Engineer: The target is a MIP18 family-like domain-containing protein from Bacteroidota.

Target sequence: MDTEEMKILEMLKKVIDPELMVNIIDLGLVYGATFDAAGRQIDVALTLTSPGCPMGGIIIEDAQQTLESNYPGFNVNINLVWEPAWSIERLSAKGKAELGFS

Starting antibody, numbered sequentially along each chain: VH: QVQLKQSGAELVRPGASVKLSCKASGYTFTDGQINWLKKRPGQGLEWIARIAPLLGNAYYNENFKDKATLTAEKSSSNVYMQLSSLTSEDSAVYFCARLEIVNTYEGSKSLAVWGTGTTVTVSS VL: DIVMTQSQKFMSTSGGDRVSITCKTSQNVDNELAWFQQKPGQSPKLLIYSASNRHTGVSDRFTGSGSGTEFIFTISYAQSEDLADYFCHQTYDVPYTFGAGTKLELK

Analyst: All structures and binding effects here are computed, and none is measured.

Engineer: Heavy-chain arginine 50 to serine and glutamate 100 to leucine, with light-chain tyrosine 92 to arginine: good idea or bad for binding?

Analyst: Bad; predicted binding drops. Arg50 in CDR-H2 hydrogen-bonds to the target's Glu98 backbone, while the other two only graze target Met21 and Lys94. Serine is probably too short for that bond, but the variant has no reliable pose and any of the replacements could be responsible.

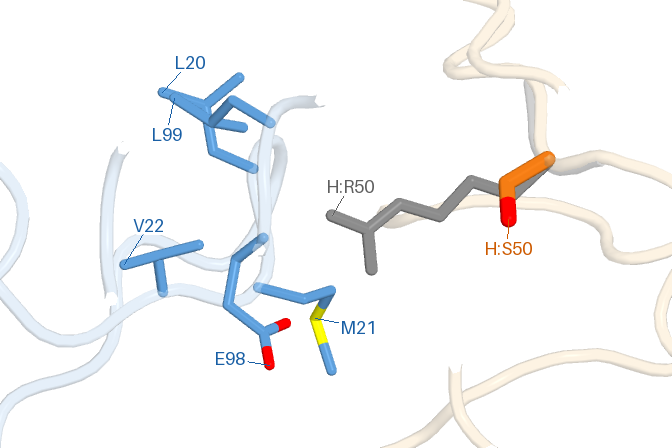
Heavy-chain arginine 50 to serine, overlaid on the earlier pose near target Met21 and Glu98, with the old side chain gray, the new orange and target residues blue. Each close-up shows one of several predicted models, with close polar atoms joined by dashes; a bond that most other predictions lack is treated as absent in the text.

Engineer: How would heavy-chain glycine 107 to leucine and serine 108 to alanine, plus light-chain aspartate 93 to phenylalanine, fare against the working design?

Analyst: Likely worse. Both CDR-H3 residues brush target Ile16, Gly107 also skims Lys14, and Asp93 has no stable contact. The variant's placement is uncertain, so crowding by leucine is only a guess.

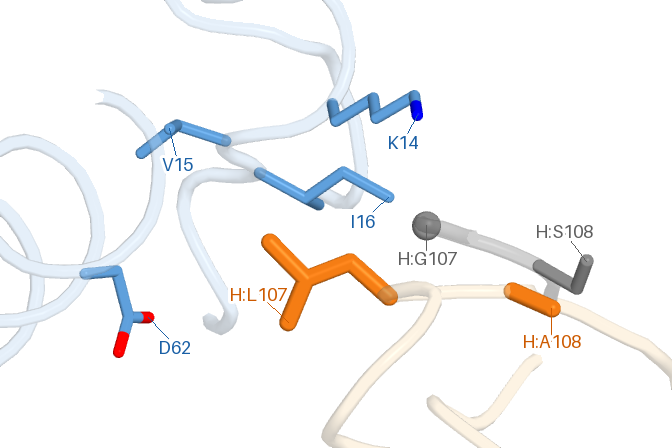
Heavy-chain glycine 107 to leucine and serine 108 to alanine, near target Lys14 and Ile16.

Engineer: Briefly: heavy-chain glycine 107 to serine and binding?

Analyst: It is predicted to impair it severely. Light contact with target Lys14 and Ile16 gives way to no dependable pose. Since this replacement stands alone, I infer that the loop needs glycine's backbone freedom or its lack of a side chain.

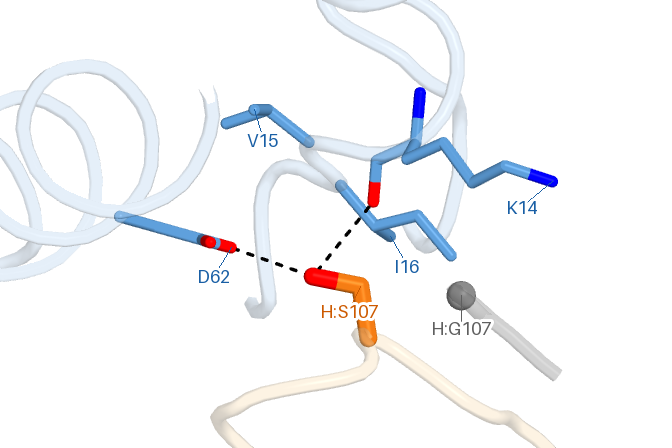
Heavy-chain glycine 107 to serine, near target Lys14 and Ile16.

Engineer: Does heavy-chain glutamine 33 to isoleucine weaken binding?

Analyst: No, predicted binding looks unaffected. Gln33 in CDR-H1 rests against target Met21, and isoleucine reaches Leu20 as well. A hydrophobic side chain suits those neighbours, but the extra contact brings no clear gain, so we keep the starting design.

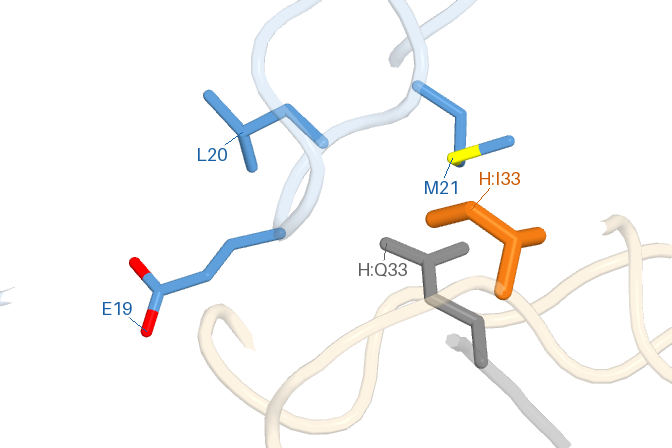
Heavy-chain glutamine 33 to isoleucine, beside target Leu20 and Met21.

Engineer: Is heavy-chain leucine 55 to asparagine, with glutamate 106 to serine, harmful or helpful to the complex?

Analyst: Very harmful, in the prediction. Leu55 in CDR-H2 has no stable contact, Glu106 in CDR-H3 just touches target Lys14, and the variant cannot be placed reliably. Losing a negative charge near that lysine may matter, but such sparse contacts don't explain so large a fall.

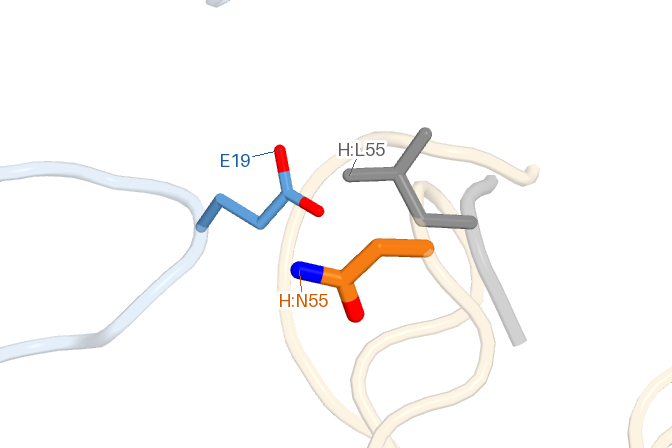
Heavy-chain leucine 55 to asparagine, overlaid on the earlier pose near target Glu19.

Engineer: Heavy-chain threonine 104 to methionine: good idea or bad?

Analyst: Neither, really; modelled binding holds steady. Thr104 in CDR-H3 grazes target Lys14 and Asp62, while methionine lies against Asp62. A nonpolar side chain probably has little to offer a carboxylate. Threonine stays.

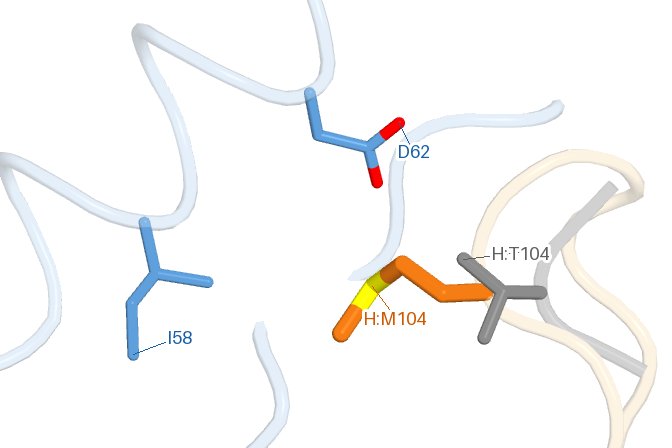
Heavy-chain threonine 104 to methionine, near target Ile58 and Asp62.

Engineer: How would the binder fare with light-chain tyrosine 96 to phenylalanine?

Analyst: Likely on par with the working design. Tyr96 in CDR-L3 only brushes target Glu98, and phenylalanine makes no lasting contact. The hydroxyl seems dispensable, but removing it gains nothing, so tyrosine remains.

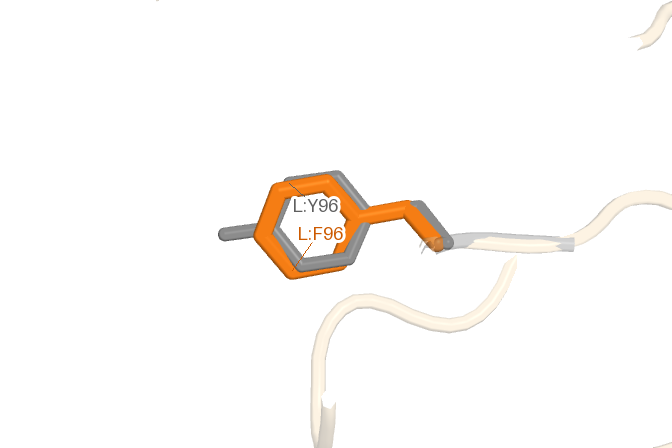
Light-chain tyrosine 96 to phenylalanine, with the old binder overlaid on the new pose and no target residue close enough to draw.

Engineer: What about heavy-chain aspartate 31 to threonine?

Analyst: It improves predicted binding and joins the working design. Asp31 in CDR-H1 skims target Pro18 and Glu19, whereas threonine settles against Pro18 and Met55. Heavy-chain Thr30 also gains a hydrogen bond to target Glu19, and heavy-chain Tyr105 meets and hydrogen-bonds to target Gln65. Plausibly, removing the acid relieves repulsion from Glu19, while threonine's methyl suits the nonpolar patch.

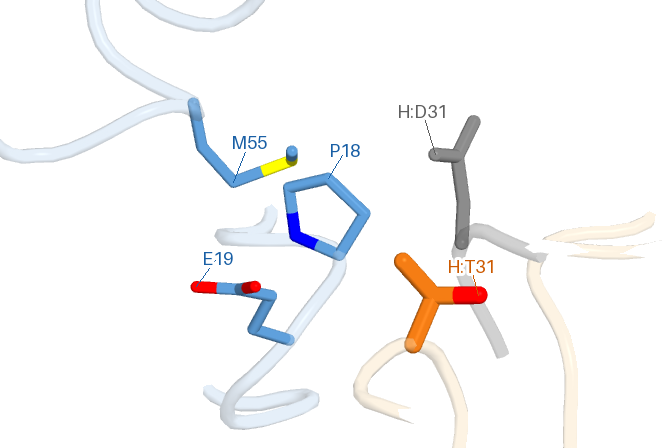
Heavy-chain aspartate 31 to threonine, beside target Pro18, Glu19 and Met55.

Engineer: Does heavy-chain threonine 104 to glutamine weaken binding?

Analyst: No, computed binding is about unchanged. Thr104 now leans on target Asp62; glutamine hydrogen-bonds to Asp62 and the Ile16 backbone, and contacts Ile58. Heavy-chain Asn57 gains contact with target Phe101, but heavy-chain Tyr105 loses its bond to Gln65. Gains and losses may cancel, and we keep threonine.

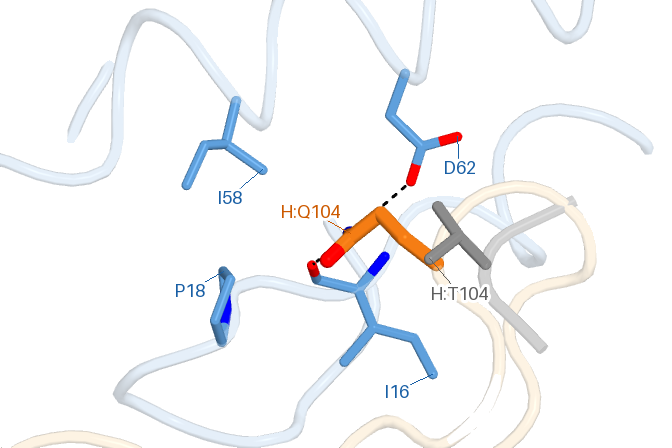
Heavy-chain threonine 104 to glutamine, among target Ile16, Ile58 and Asp62.

Engineer: Is heavy-chain glutamine 33 to leucine harmful or helpful?

Analyst: Helpful, by prediction, and it carries forward. Gln33 by now hydrogen-bonds to the target's Leu20 backbone and contacts Met21. Leucine gives up the bond but keeps Met21, and heavy-chain Asn57 comes against target Phe101. Hydrophobicity alone may not explain this, since isoleucine was neutral. Leucine's shape could fit better, although isoleucine was tried before Thr31 arrived.

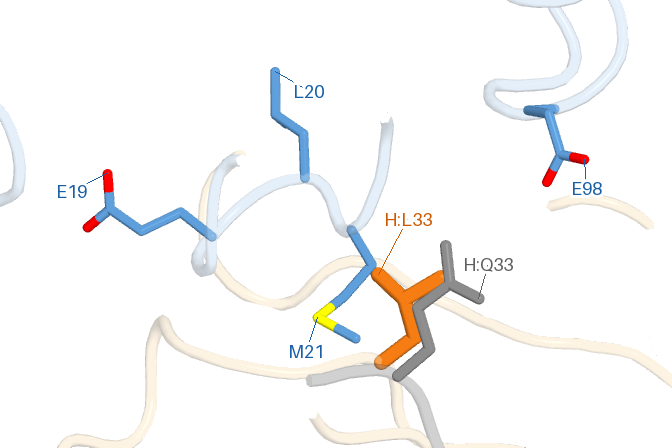
Heavy-chain glutamine 33 to leucine, beside target Leu20 and Met21.

Engineer: Heavy-chain glutamate 100 to serine, with light-chain glutamate 32 to aspartate and proline 95 to threonine: good idea or bad?

Analyst: Good; predicted affinity rises sharply, and all three stay. Position 100 just grazes target Met21 before and after. Neither light-chain position holds a contact either way, as Glu32's starting salt bridge with target Lys94 has already gone. The gains lie elsewhere: heavy-chain Leu55 meets target Phe101, and light-chain Val94 meets target Ala97 and Glu98. The loops may settle differently, but no single replacement can take the credit.

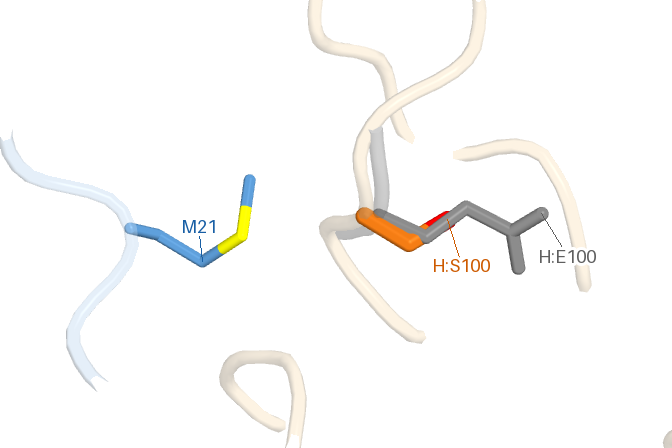
Heavy-chain glutamate 100 to serine, near target Met21.

Engineer: How would light-chain histidine 55 to tyrosine compare with the working design?

Analyst: Likely level with it. Neither ring makes lasting contact from this CDR-L2 position, which probably explains the indifference. Histidine stays.

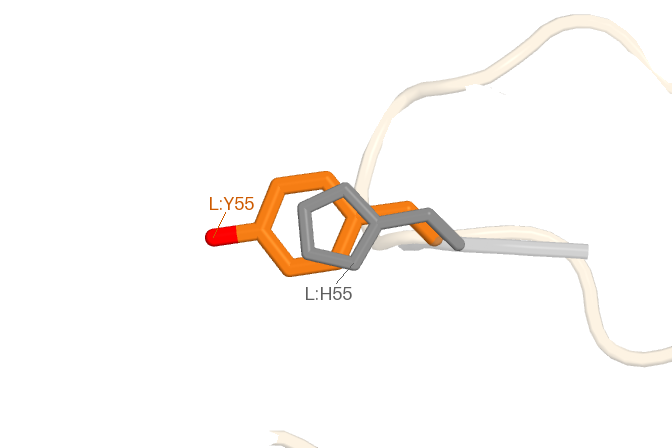
Light-chain histidine 55 to tyrosine, with no target residue close enough to draw.

Engineer: Briefly: heavy-chain leucine 55 to isoleucine, with tyrosine 105 to threonine?

Analyst: Predicted binding improves, and both enter the working design. Isoleucine keeps leucine's hydrophobic contacts with target Leu20 and Phe101. In CDR-H3, Tyr105 lies against target Gln65, while the smaller threonine only brushes Lys14. The contacts don't explain the gain, and either replacement could supply it.

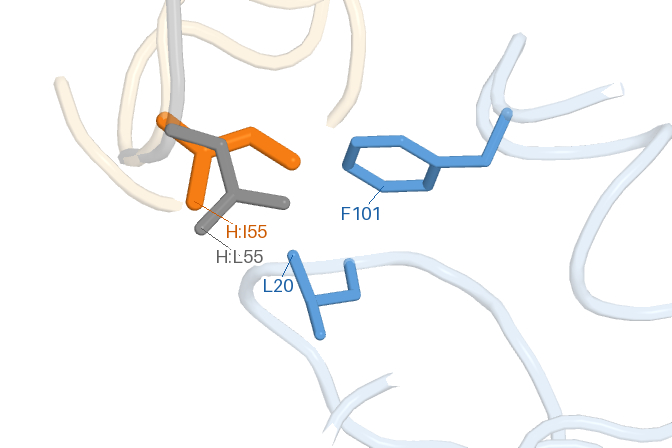
Heavy-chain leucine 55 to isoleucine, against target Leu20 and Phe101.

Engineer: Do heavy-chain leucine 99 to phenylalanine, isoleucine 101 to arginine and glycine 107 to alanine weaken binding?

Analyst: Yes, greatly, in the model, and no reliable pose remains. In CDR-H3, Leu99 contacts target Met21, Ile101 nestles among Ile16, Pro18 and Met21, and Gly107 skims Lys14 and Ile16. Added bulk, a charge in a hydrophobic patch and loss of the sensitive glycine are all plausible causes.

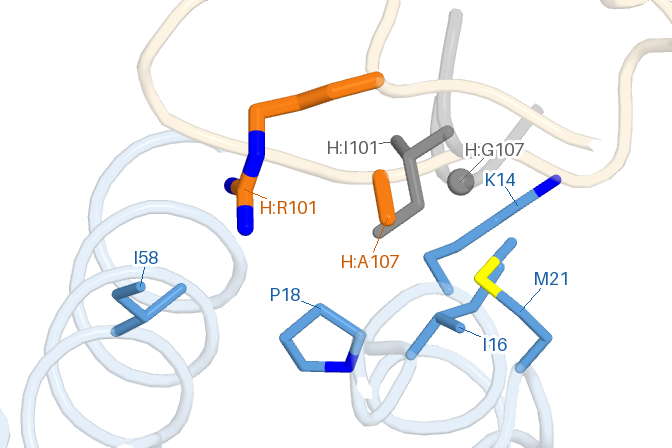
Heavy-chain isoleucine 101 to arginine and glycine 107 to alanine, near target Ile16, Pro18 and Met21.

Engineer: Is heavy-chain threonine 104 to serine harmful or helpful?

Analyst: Neither; the prediction is roughly neutral, so threonine remains. Both side chains now only graze target Lys14 and Asp62. With methionine and glutamine also neutral, this position appears tolerant.

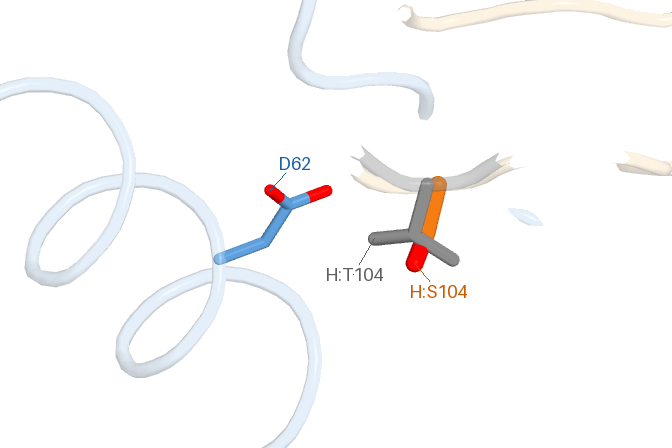
Heavy-chain threonine 104 to serine, near target Asp62.

Engineer: Heavy-chain threonine 30 to serine, asparagine 57 to glutamine and isoleucine 101 to aspartate: good idea or bad?

Analyst: Bad; predicted binding falls steeply, leaving no trustworthy pose. Thr30 hydrogen-bonds to target Glu19, Asn57 bonds to the target's Leu99 backbone and contacts Phe101, and Ile101 covers target Ile16, Pro18 and Met21. Burying aspartate there is the most drastic change chemically, but this trial doesn't isolate it.

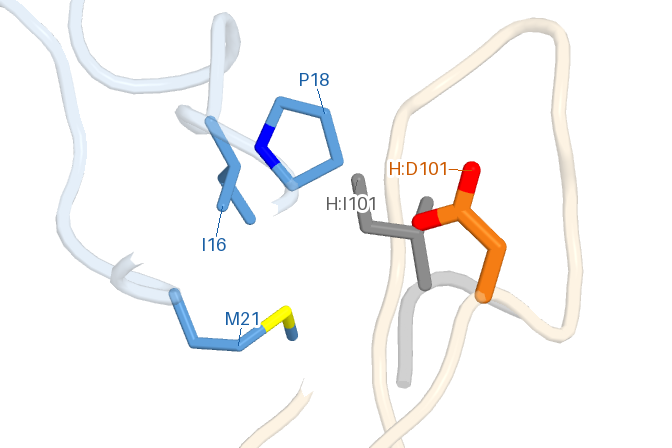
Heavy-chain isoleucine 101 to aspartate, overlaid on the earlier pose near target Ile16, Pro18 and Met21.

Engineer: Which design is best overall?

Analyst: The one with heavy-chain Thr31, Leu33, Ile55, Ser100 and Thr105, and light-chain Asp32 and Thr95. It is predicted to bind far better than the start, with a confidently modelled interface.

Final sequence: VH: QVQLKQSGAELVRPGASVKLSCKASGYTFTTGLINWLKKRPGQGLEWIARIAPLIGNAYYNENFKDKATLTAEKSSSNVYMQLSSLTSEDSAVYFCARLSIVNTTEGSKSLAVWGTGTTVTVSS VL: DIVMTQSQKFMSTSGGDRVSITCKTSQNVDNDLAWFQQKPGQSPKLLIYSASNRHTGVSDRFTGSGSGTEFIFTISYAQSEDLADYFCHQTYDVTYTFGAGTKLELK

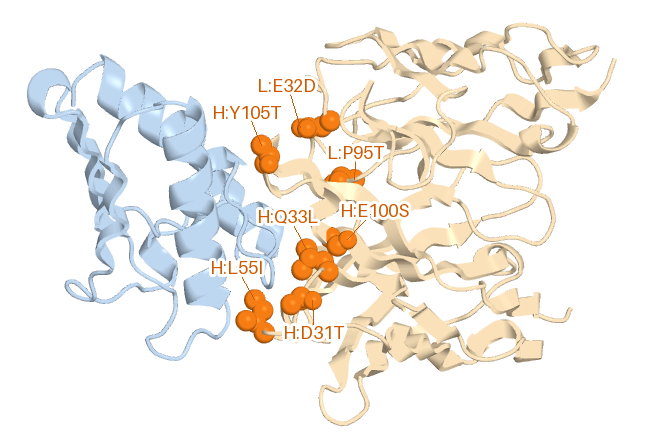
The whole final complex, with the target pale blue, the binder pale orange and side chains that differ from the start as orange spheres.

Engineer: So what does this target want from a binder?

Analyst: The predictions favor hydrophobic cover for the target's loop from Ile16 to Met21, supplied by heavy-chain Leu33, Leu99 and Ile101, with Ile55 bridging target Leu20 and Phe101. Small, uncharged heavy-chain Thr31 suits target Met55, and light-chain Val94 rests against target Ala97 and Glu98.

Around that core, they favor polar partners on the heavy chain. Thr30 hydrogen-bonds to target Glu19, and Glu106 forms a salt bridge with target Lys14. Arg50, Asn57 and Lys109 bond to the target backbone at Glu98, Leu99 and Met21 respectively, and the Gly32 backbone bonds to that of target Pro18.

On the heavy chain, they argue against replacing Gly107 or keeping an acid at position 31. Less certainly, since those replacements came in groups, avoid a charge at 101 and the loss of Arg50 or Glu106. Position 104 tolerates variety, and extra contacts there bring no predicted gain.